One tryptophan gives this site its character: a broad aromatic surface on a strand, with charged residues close by. The target was a YceD family protein from Ramlibacter, possibly one domain of it, and the binder was a nanobody. No binding was measured: the structures were computed, and the effect of each sequence change was inferred from how a structure prediction model rated the interface.

Target sequence: MEKPSDPRRLDIRRLAEREAVIGGELPLQDLPRLREEAPTAEPATPVVWQAWMGLEARAGGAARPTLRLEARTTLPLTCQRCLQPVAVALAVDRAFRFEADEAAAAAEDEFSDEVDVLVESRRFDLLELLEDELVMALPVVPRHDTCPAPVTLSSADPGFEQALRERENPFAALAKLKAGSGGTGL

Starting nanobody: QVQLVESGGGSVQAGGSLRLSCAASGSTSSIPIQGWYRQAPGKQRELVAAIFSLDFTKYADFVKGRFTISRDNAKNTVYLQMNSLKPEDTAVYYCKAHKLGSNFFGEAEQYWGQGTQVTVSS

The predicted pose of the binder on its target:
Amino acid sequence: MEKPSDPRRLDIRRLAEREAVIGGELPLQDLPRLREEAPTAEPATPVVWQAWMGLEARAGGAARPTLRLEARTTLPLTCQRCLQPVAVALAVDRAFRFEADEAAAAAEDEFSDEVDVLVESRRFDLLELLEDELVMALPVVPRHDTCPAPVTLSSADPGFEQALRERENPFAALAKLKAGSGGTGL
Amino acid sequence: QVQLVESGGGSVQAGGSLRLSCAASGSTSSIPIQGWYRQAPGKQRELVAAIFSLDFTKYADFVKGRFTISRDNAKNTVYLQMNSLKPEDTAVYYCKAHKLGSNFFGEAEQYWGQGTQVTVSS
């Protein structure tokens, strides 16, 4: 029969046995948990992803499926220094190893410090994993490298805006030599 | 369809260097992963190095520190710079590409070159 066309129901072992690469370009609207983190993003915003599967030999046991997941997208987030939109590039590059059951996965994960361990499935939801990884790749504090000059509508408290910028981007003070948070009109 | 043409193989003394090239032609868009494999006589084909569309790289353990994979997107060419070659590196080296379709999900088609011989004498 035809190859599976559903990235949410993958037979990981069969794909690993042929060293398959799967992936594509998903619209953000298909990743709702990620979309909630960037509510102003266009629903059609592309998320480019690929997964490379293989088998890893194992001393004293059967070979284990592995998966290397890569993805990229760019999302508009709110800069925590100036509160204006900032385009944030996300990149995911993660390696996973699959174990036959939850007990084996828990035991192996206890000994592994750099490889995530998952439970093998014939109906693995790879898009759920992809979305988990993209959400975890979001910056804790999104910020411009250098904030754009704000429209000067503030009259009473220029120190607040400068303090906010300096807490979020210690190099923003150099950018202020020309424009400052309270200086430039449009 | 993608065609892959390897070049740069040959004979070299131990400790020497070679640079392999893999030129891709045809429908070369959407190739997220390219790599080099090798097969020595009587052994199975094994991964040497791979490079991803975001320029992440993966190397086999036996290669660490001696070989470098790189890419020139303008020429659709992937390179394998091989330094400090050992007699154990003697093998046919194959270029491989994984090509995805233009849509939201699919399995990549695999394309192989014809192989180029690398011989390292002691």
């Amino acid at each position: 029969m035809e190859k599976p066309s559903d990235p949410r129901r993958l037979d990981i072992r069969r794909l690993a046995e042929r060293e398959a690469v799967i992936g594509g370009e998903l619209p953000l609207q298909d990743l709702p948990r990620l979309r909630e983190e960037a509510p102003t993003a266009e629903p059609a915003t592309p998320v480019v992803w690929q997964a490379w599967m293989g088998l890893e030999a194992r001393a004293g046991g059967a070979a284990r499926p592995t998966l290397r997941l890569e993805a990229r997208t760019t999302l508009p987030l709110t800069c925590q220094r100036c509160l204006q939109p900032v385009a944030v590039a996300l990149a995911v590059d993660r390696a996973f190893r699959f174990e036959a059951d939850e007990a084996a996965a828990a035991a192996e994960d206890e000994f592994s410090d750099e490889v995530d361990v998952l439970v093998e499935s014939r109906r693995f939801d790879l898009l759920e994993l992809l979305e988990d990884e993209l959400v975890m790749a979001l910056p804790v504090v999104p910020r411009h490298d250098t904030c754009p000059a704000p429209v000067t509508l503030s009259s009473a408290d220029p120190g607040f805006e400068q303090a906010l910028r300096e807490r979020e981007n210690p190099f923003a003070a150099l950018a202020k030599l020309k424009a400052g948070s309270g200086g430039t009109g449009l | 369809q993608v065609q892959l043409v390897e070049s740069g193989g040959g004979s070299v003394q131990a400790g020497g260097s070679l640079r392999l090239s893999c030129a891709a032609s045809g429908s070369t868009s959407s190739i997220p992963i390219q790599g080099w494999y090798r097969q020595a006589p009587g052994k199975q084909r094994e991964l040497v190095a791979a490079i991803f569309s975001l320029d992440f790289t993966k190397y086999a353990d036996f290669v660490k520190g001696r070989f470098t994979i790189s890419r020139d997107n303008a020429k659709n060419t992937v390179y394998l710079q091989m330094n400090s070659l050992k007699p154990e590196d003697t093998a046919v080296y194959y270029c491989k590409a994984h090509k995805l379709g233009s849509n939201f999900f699919g399995e990549a088609e695999q394309y192989w070159g014809q192989g180029t011989q690398v011989t390292v004498s002691s």

The tryptophan is Trp52 of the target. In the starting model, Ile33, Leu47, Ala50, Phe52 and Lys58 of the nanobody all rested against it. The long CDR3 ran along the target strand from Val21 to Pro27, and its Glu107 formed a salt bridge with the target's Arg18. Each mutant below was compared with the running best, which at first was this starting design.

### Mutant 1: Leu100Arg

Leu100, in CDR3, lay against Ile22 and Gly23 of the target strand. The mutation put a long, charged side chain there. The mutant was a poorer predicted binder, so leucine stayed. Arg100 did reach the backbone of Gly23 and hydrogen-bonded to Gln50, but the contact with Ile22 was gone, and nearby Phe104 and Phe105 lost contacts too. A charged group was probably a poor substitute beside a greasy isoleucine.

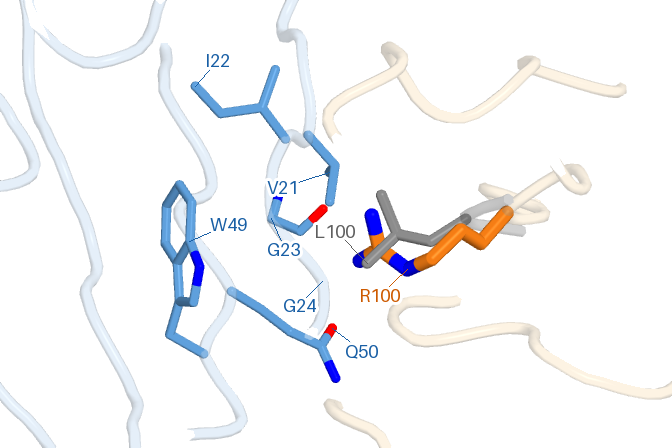
Close-up of Leu100Arg, with the old side chain in gray, the new one in orange and target residues including Ile22, Gly23 and Gln50 in blue. Each close-up shows one of several predicted models, with close polar atoms joined by dashes; the text goes by what most predictions agree on, which may be fewer bonds.

### Mutant 2: Leu54Val, Gly106His, Ala108Val

Leu54, in CDR2, touched the target's Arg72. In CDR3, Gly106 and Ala108 made backbone-to-backbone hydrogen bonds with Gly23 and Val21. With all three mutations, this was a much poorer predicted binder, and none was kept. The model no longer placed the nanobody reliably, so there were no new contacts to interpret. Bulkier side chains at 106 and 108 may have disturbed the backbone pairing, but the trio cannot say which mutation mattered.

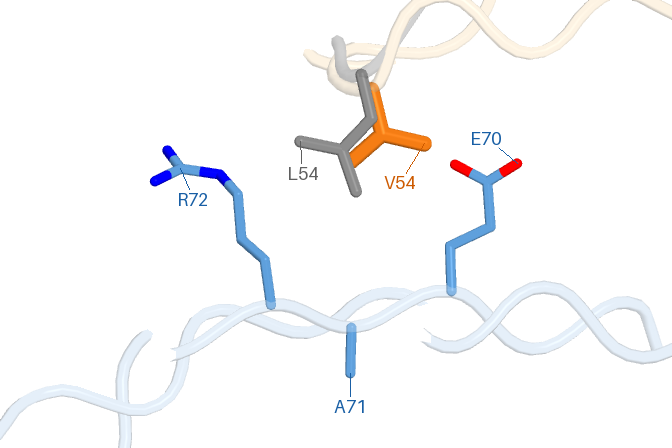
Close-up of Leu54Val, laid onto the earlier design's placement, near Glu70, Ala71 and Arg72 of the target.

### Mutant 3: Phe52Leu, Thr57His, Phe104Leu

Phe52, in CDR2, covered Trp52, Arg68 and Glu70. Its neighbor Thr57 had no steady contact, while Phe104 in CDR3 sat on Leu26 and Pro27. The mutant and the running best were about equal as predicted binders, and the running best was left unchanged. Leu52 held on to Trp52 and Glu70, Leu104 kept only Leu26, and His57 found nothing steady. Gly106 lost its bond with Gly23, while Tyr37 gained one to Glu19. These gains and losses may have offset each other.

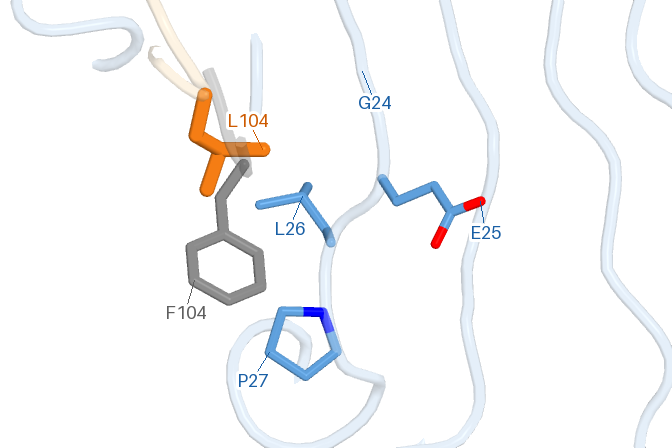
Close-up of Phe104Leu beside Gly24, Glu25, Leu26 and Pro27 of the target.

### Mutant 4: Leu54Phe

Here Leu54 was changed alone, from a leucine touching Arg72 to a larger, aromatic phenylalanine. As a predicted binder the mutant was level with the running best, which kept its leucine. Phe54 spread over both Glu70 and Arg72, and its backbone hydrogen-bonded to Glu70. The added contact brought no clear predicted gain, and the contacts do not explain why.

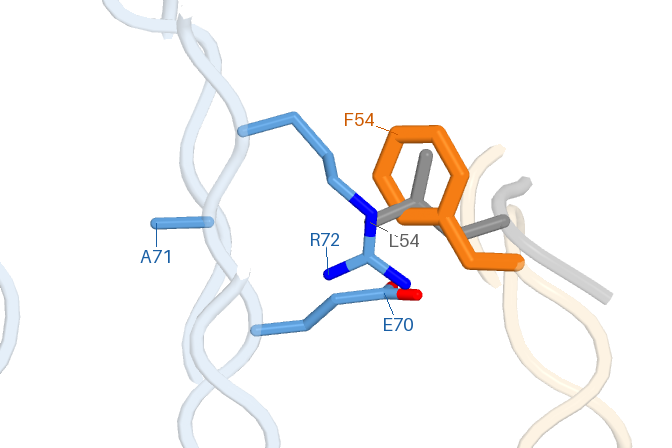
Close-up of Leu54Phe beside Glu70, Ala71 and Arg72 of the target.

### Mutant 5: Ile33Tyr, Phe56Leu, Leu100Ser

Ile33, in CDR1, touched Val21 and Trp52; Phe56, in CDR2, touched Glu70 and Asp93; and Leu100 again lay on Ile22 and Gly23. Carrying all three mutations, the mutant was a much poorer predicted binder, and the running best stood. The model gave no dependable placement, so the contacts cannot assign blame. The small, polar Ser100 probably gave up greasy contact, though its share of the loss is unknown.

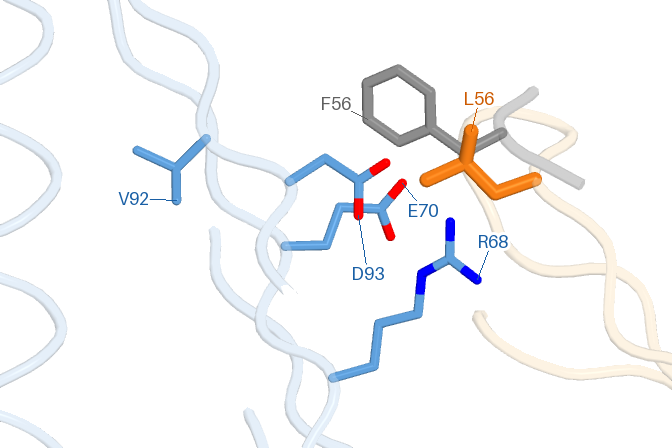
Close-up of Phe56Leu beside Arg68, Glu70, Val92 and Asp93 of the target.

### Mutant 6: Lys58Arg

Lys58, in CDR2, lay along the target's Trp52. Arginine kept the positive charge in a larger group. It was nevertheless a poorer predicted binder, and lysine stayed. Arg58 still lay on Trp52, so the local contacts do not account for the drop. Elsewhere, the nanobody's Glu107 now sat near the target's Glu2, and repulsion between the two negative charges may have contributed.

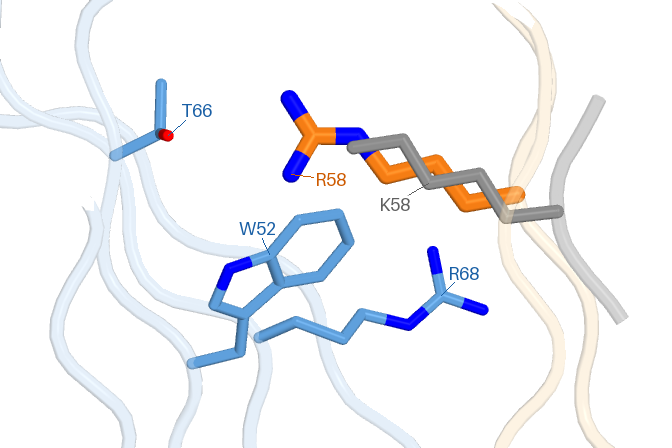
Close-up of Lys58Arg beside Trp52, Thr66 and Arg68 of the target.

### Mutant 7: Gly106Pro

Gly106 paired with Gly23 of the target, backbone to backbone. Replacing it with proline gave a much poorer predicted binder, and glycine was retained. The whole placement shifted, the hydrogen bond vanished, and Pro106 had only marginal contact with Val21, Ile22 and Gly23. Phe104 and Phe105 lost contacts as well. Proline's ring restricts the backbone, which probably upset the pairing.

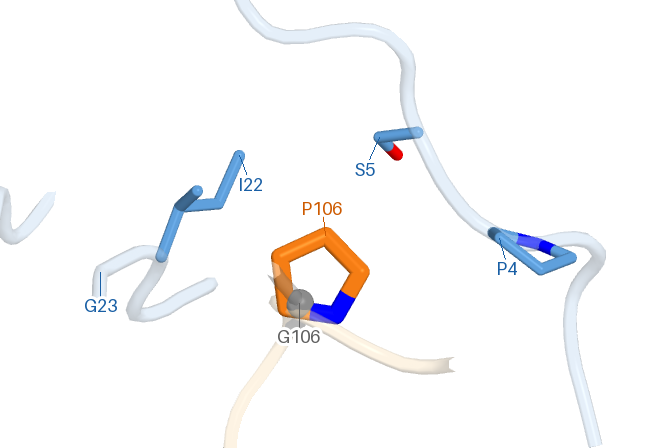
Close-up of Gly106Pro beside Pro4, Ser5, Ile22 and Gly23 of the target.

### Mutant 8: Asn103Gly

Asn103, near the tip of CDR3, had only slight contact with Gly24 and Glu25. The mutation removed its side chain altogether. The mutant was a better predicted binder, and Asn103Gly entered the running best. Gly103 now formed a backbone-to-backbone hydrogen bond with Glu25. Glycine's small size and flexibility probably let the loop come into line with the target strand.

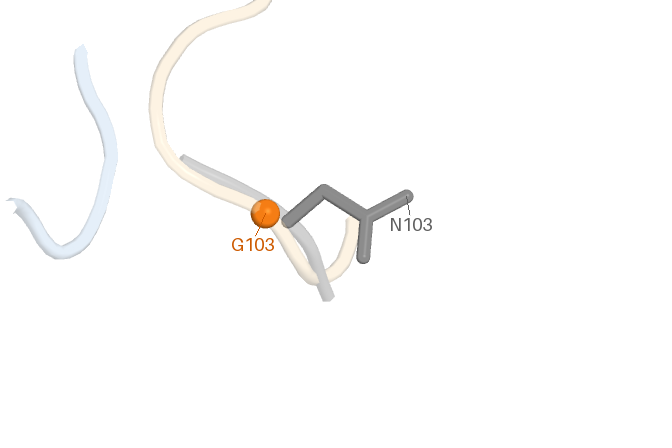
Close-up of Asn103Gly, where no target residue is close enough to be drawn.

### Mutant 9: Ile33Val, Phe52Leu, Leu54Phe

In the new running best, Ile33 touched Val21 and Trp52, Phe52 covered Trp52, Arg68 and Glu70, and Leu54 met Glu70 and Arg72. Together, the three mutations made a better predicted binder, and all were carried forward. Val33 and Leu52 kept the contacts of the residues they replaced, while Phe54 added Ala71 to its own. Tyr37 also gained a hydrogen bond to Glu19. Better-fitting side chain sizes may have helped, but no single mutation can take the credit.

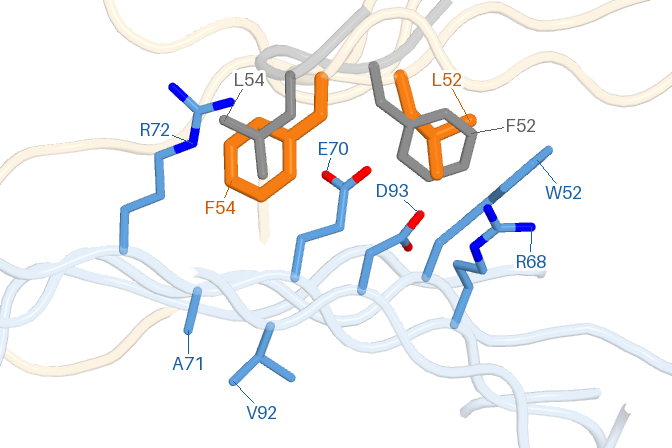
Close-up of Leu54Phe and Phe52Leu beside target residues including Trp52, Arg68, Glu70 and Arg72.

### Mutant 10: Leu100Ala

Leu100 still lay on Ile22 and Gly23, and alanine cut it down to a stub. That made a poorer predicted binder, so leucine stayed again. Ala100 had no steady contact with the target. A new salt bridge between the nanobody's Lys96 and the target's Glu19 did not make up for it. Alanine was probably too short to cover the greasy patch.

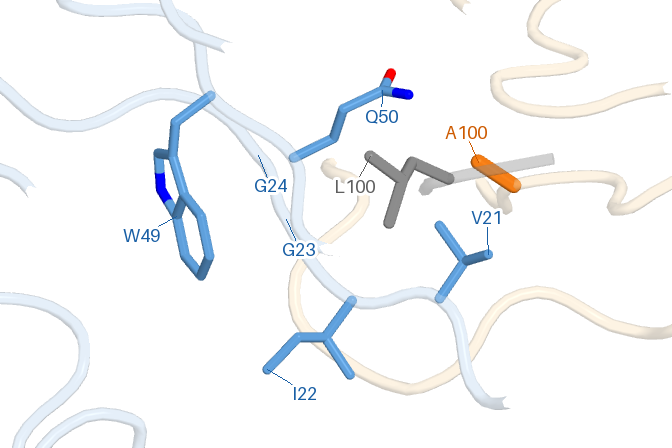
Close-up of Leu100Ala beside target residues including Val21, Ile22, Gly23 and Trp49.

### Mutant 11: Ser53Ala, Phe56Gly, Phe104Lys

In CDR2, Ser53 hydrogen-bonded to Gln50 and Phe56 touched Arg68; in CDR3, Phe104 lay on Pro27. With all three changed, the mutant was a better predicted binder, and the trio joined the running best. Lys104 covered Leu26 and Pro27, formed a salt bridge with Asp30, and bonded to Trp49 through its backbone. Ala53 made a backbone hydrogen bond to Glu70, while Gly56 had little contact. The opposite charges of Lys104 and Asp30 probably helped, though the trio leaves each share unsettled.

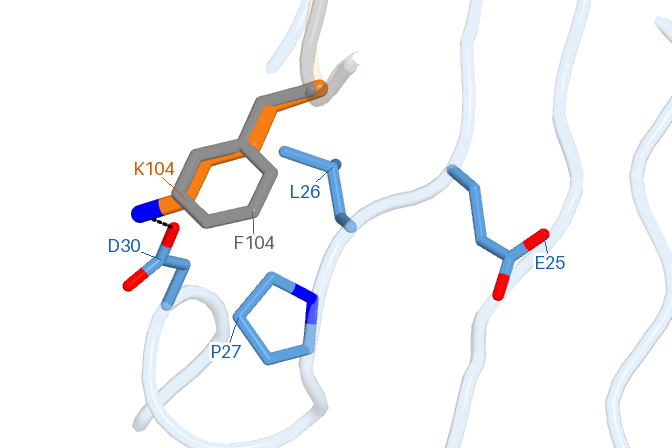
Close-up of Phe104Lys beside Glu25, Leu26, Pro27 and Asp30 of the target.

### Mutant 12: Val33Phe, Phe54Gly, His98Tyr

Val33 touched Val21 and Trp52, Phe54 lay across Glu70, Ala71 and Arg72, and His98, in CDR3, met Val21. The mutant was neither better nor poorer as a predicted binder, and the running best did not change. Phe33 kept both contacts, and Gly54 kept only a backbone hydrogen bond to Glu70. Tyr98 spread over Glu19, Ala20 and Val21 and bonded to the backbone of Glu19. The larger Tyr98 may have offset the loss at 54.

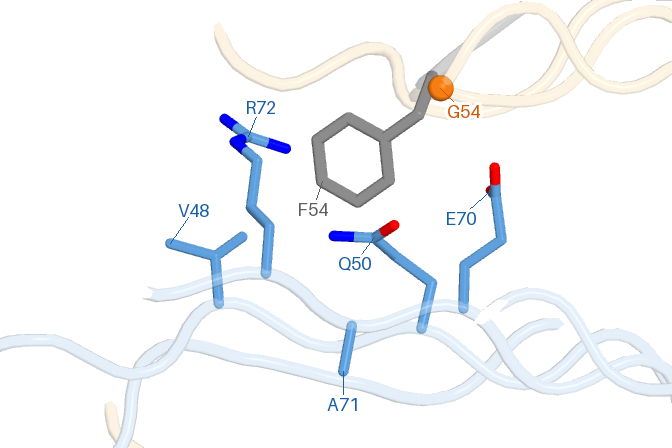
Close-up of Phe54Gly beside target residues including Gln50, Glu70, Ala71 and Arg72.

### Mutant 13: His98Trp

This time His98, still on Val21, was changed alone, to the larger aromatic tryptophan. The mutant was an equivalent predicted binder, so histidine remained. Trp98 touched both Val21 and Trp52, and its side chain hydrogen-bonded to the backbone of Glu19. Why these extra contacts earned nothing, the model does not show.

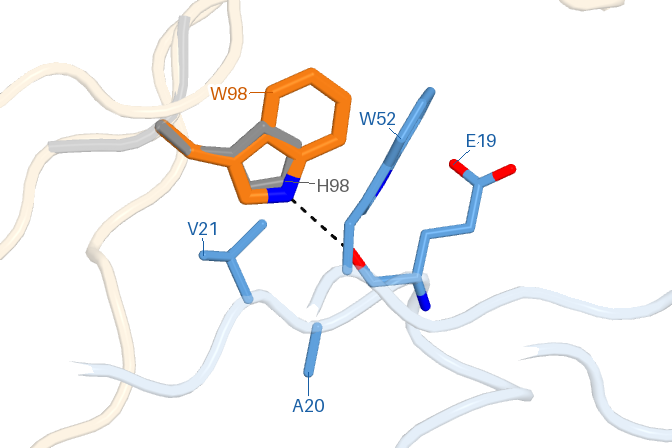
Close-up of His98Trp beside Glu19, Ala20, Val21 and Trp52 of the target.

### Mutant 14: Leu100Asp, Gly103Thr, Gly106Leu

Leu100 touched Gly23, while Gly103 and Gly106 held backbone pairings with Glu25 and Gly23. The triple mutant was a poorer predicted binder, and all three original residues stayed. Asp100 had no steady contact, Thr103 only grazed Pro4, and Leu106 moved onto Glu2. Both backbone pairings were lost, as were Lys104's contacts with Leu26 and Pro27. A charged Asp100 probably suited the greasy patch badly, but the three effects cannot be separated.

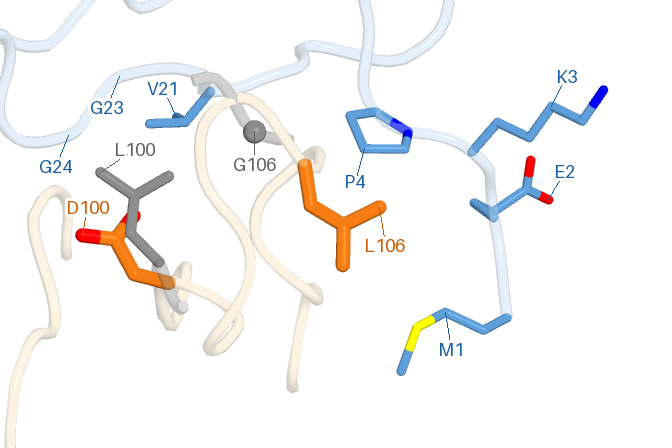
Close-up of Gly106Leu and Leu100Asp beside target residues including Glu2, Pro4, Val21 and Gly23.

### Mutant 15: Pro32Asn, Lys58Glu, Gly106Val

Pro32, in CDR1, touched Val21 and Gln50, Lys58 lay on Trp52, and Gly106 paired with Gly23. The mutant matched the running best as a predicted binder, and none of its mutations was adopted. Asn32 hydrogen-bonded to Gln50, Glu58 stayed on Trp52 and formed a salt bridge with Arg68, and Val106 preserved the backbone pairing. That new attraction between opposite charges may have been balanced by small losses elsewhere.

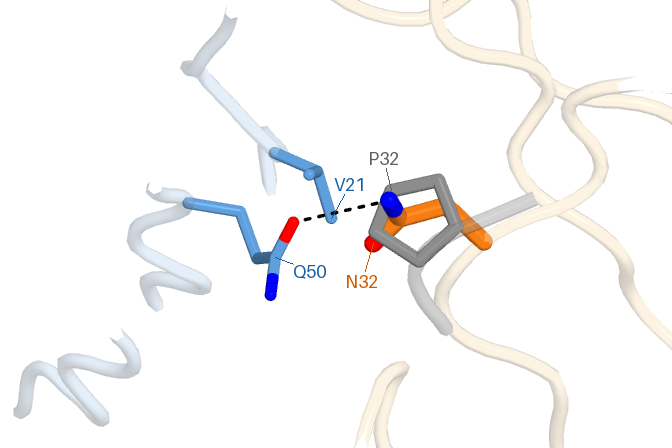
Close-up of Pro32Asn beside Val21 and Gln50 of the target.

### The final design

The overall best was mutant 11, carrying Ile33Val, Phe52Leu, Ser53Ala, Leu54Phe, Phe56Gly, Asn103Gly and Phe104Lys. It was a much better predicted binder than the starting design.

Final nanobody: QVQLVESGGGSVQAGGSLRLSCAASGSTSSIPVQGWYRQAPGKQRELVAAILAFDGTKYADFVKGRFTISRDNAKNTVYLQMNSLKPEDTAVYYCKAHKLGSGKFGEAEQYWGQGTQVTVSS

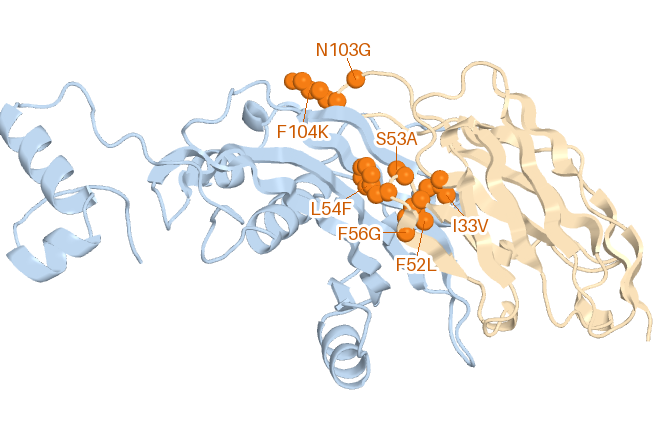
The whole final complex, with the target in pale blue, the binder in pale orange and the side chains that differ from the start as orange spheres.

### What this target wants from a binder

The predictions most clearly favored a greasy side chain of leucine's size at 100, against Ile22 and Gly23. Arginine and alanine each did worse there alone, and serine and aspartate appeared only in trios that did worse.

The CDR3 backbone also seemed to matter. Glycine at 103 helped on its own by pairing with Glu25. At 106, proline was the change to avoid; valine kept the pairing with Gly23 in an equivalent trio, so glycine is not strictly required. Nor is the pairing itself a guarantee, since one equivalent mutant lost it.

Around Trp52, the predictions favored modest greasy side chains such as Val33 and Leu52, though these were tested only in groups. Lysine at 58 beat arginine, while glutamate was tolerated in a trio. At 54, phenylalanine added contact, but neither it nor glycine gave a clear change outside the winning trio. Larger aromatics at 98 added contact without predicted benefit.

Charge appeared to suit the rim: Lys104 facing Asp30, Lys96 facing Glu19, and Glu107 facing Arg18. Lys104 arrived with two other mutations, and the other two residues were never varied, so these remain reasonable inferences.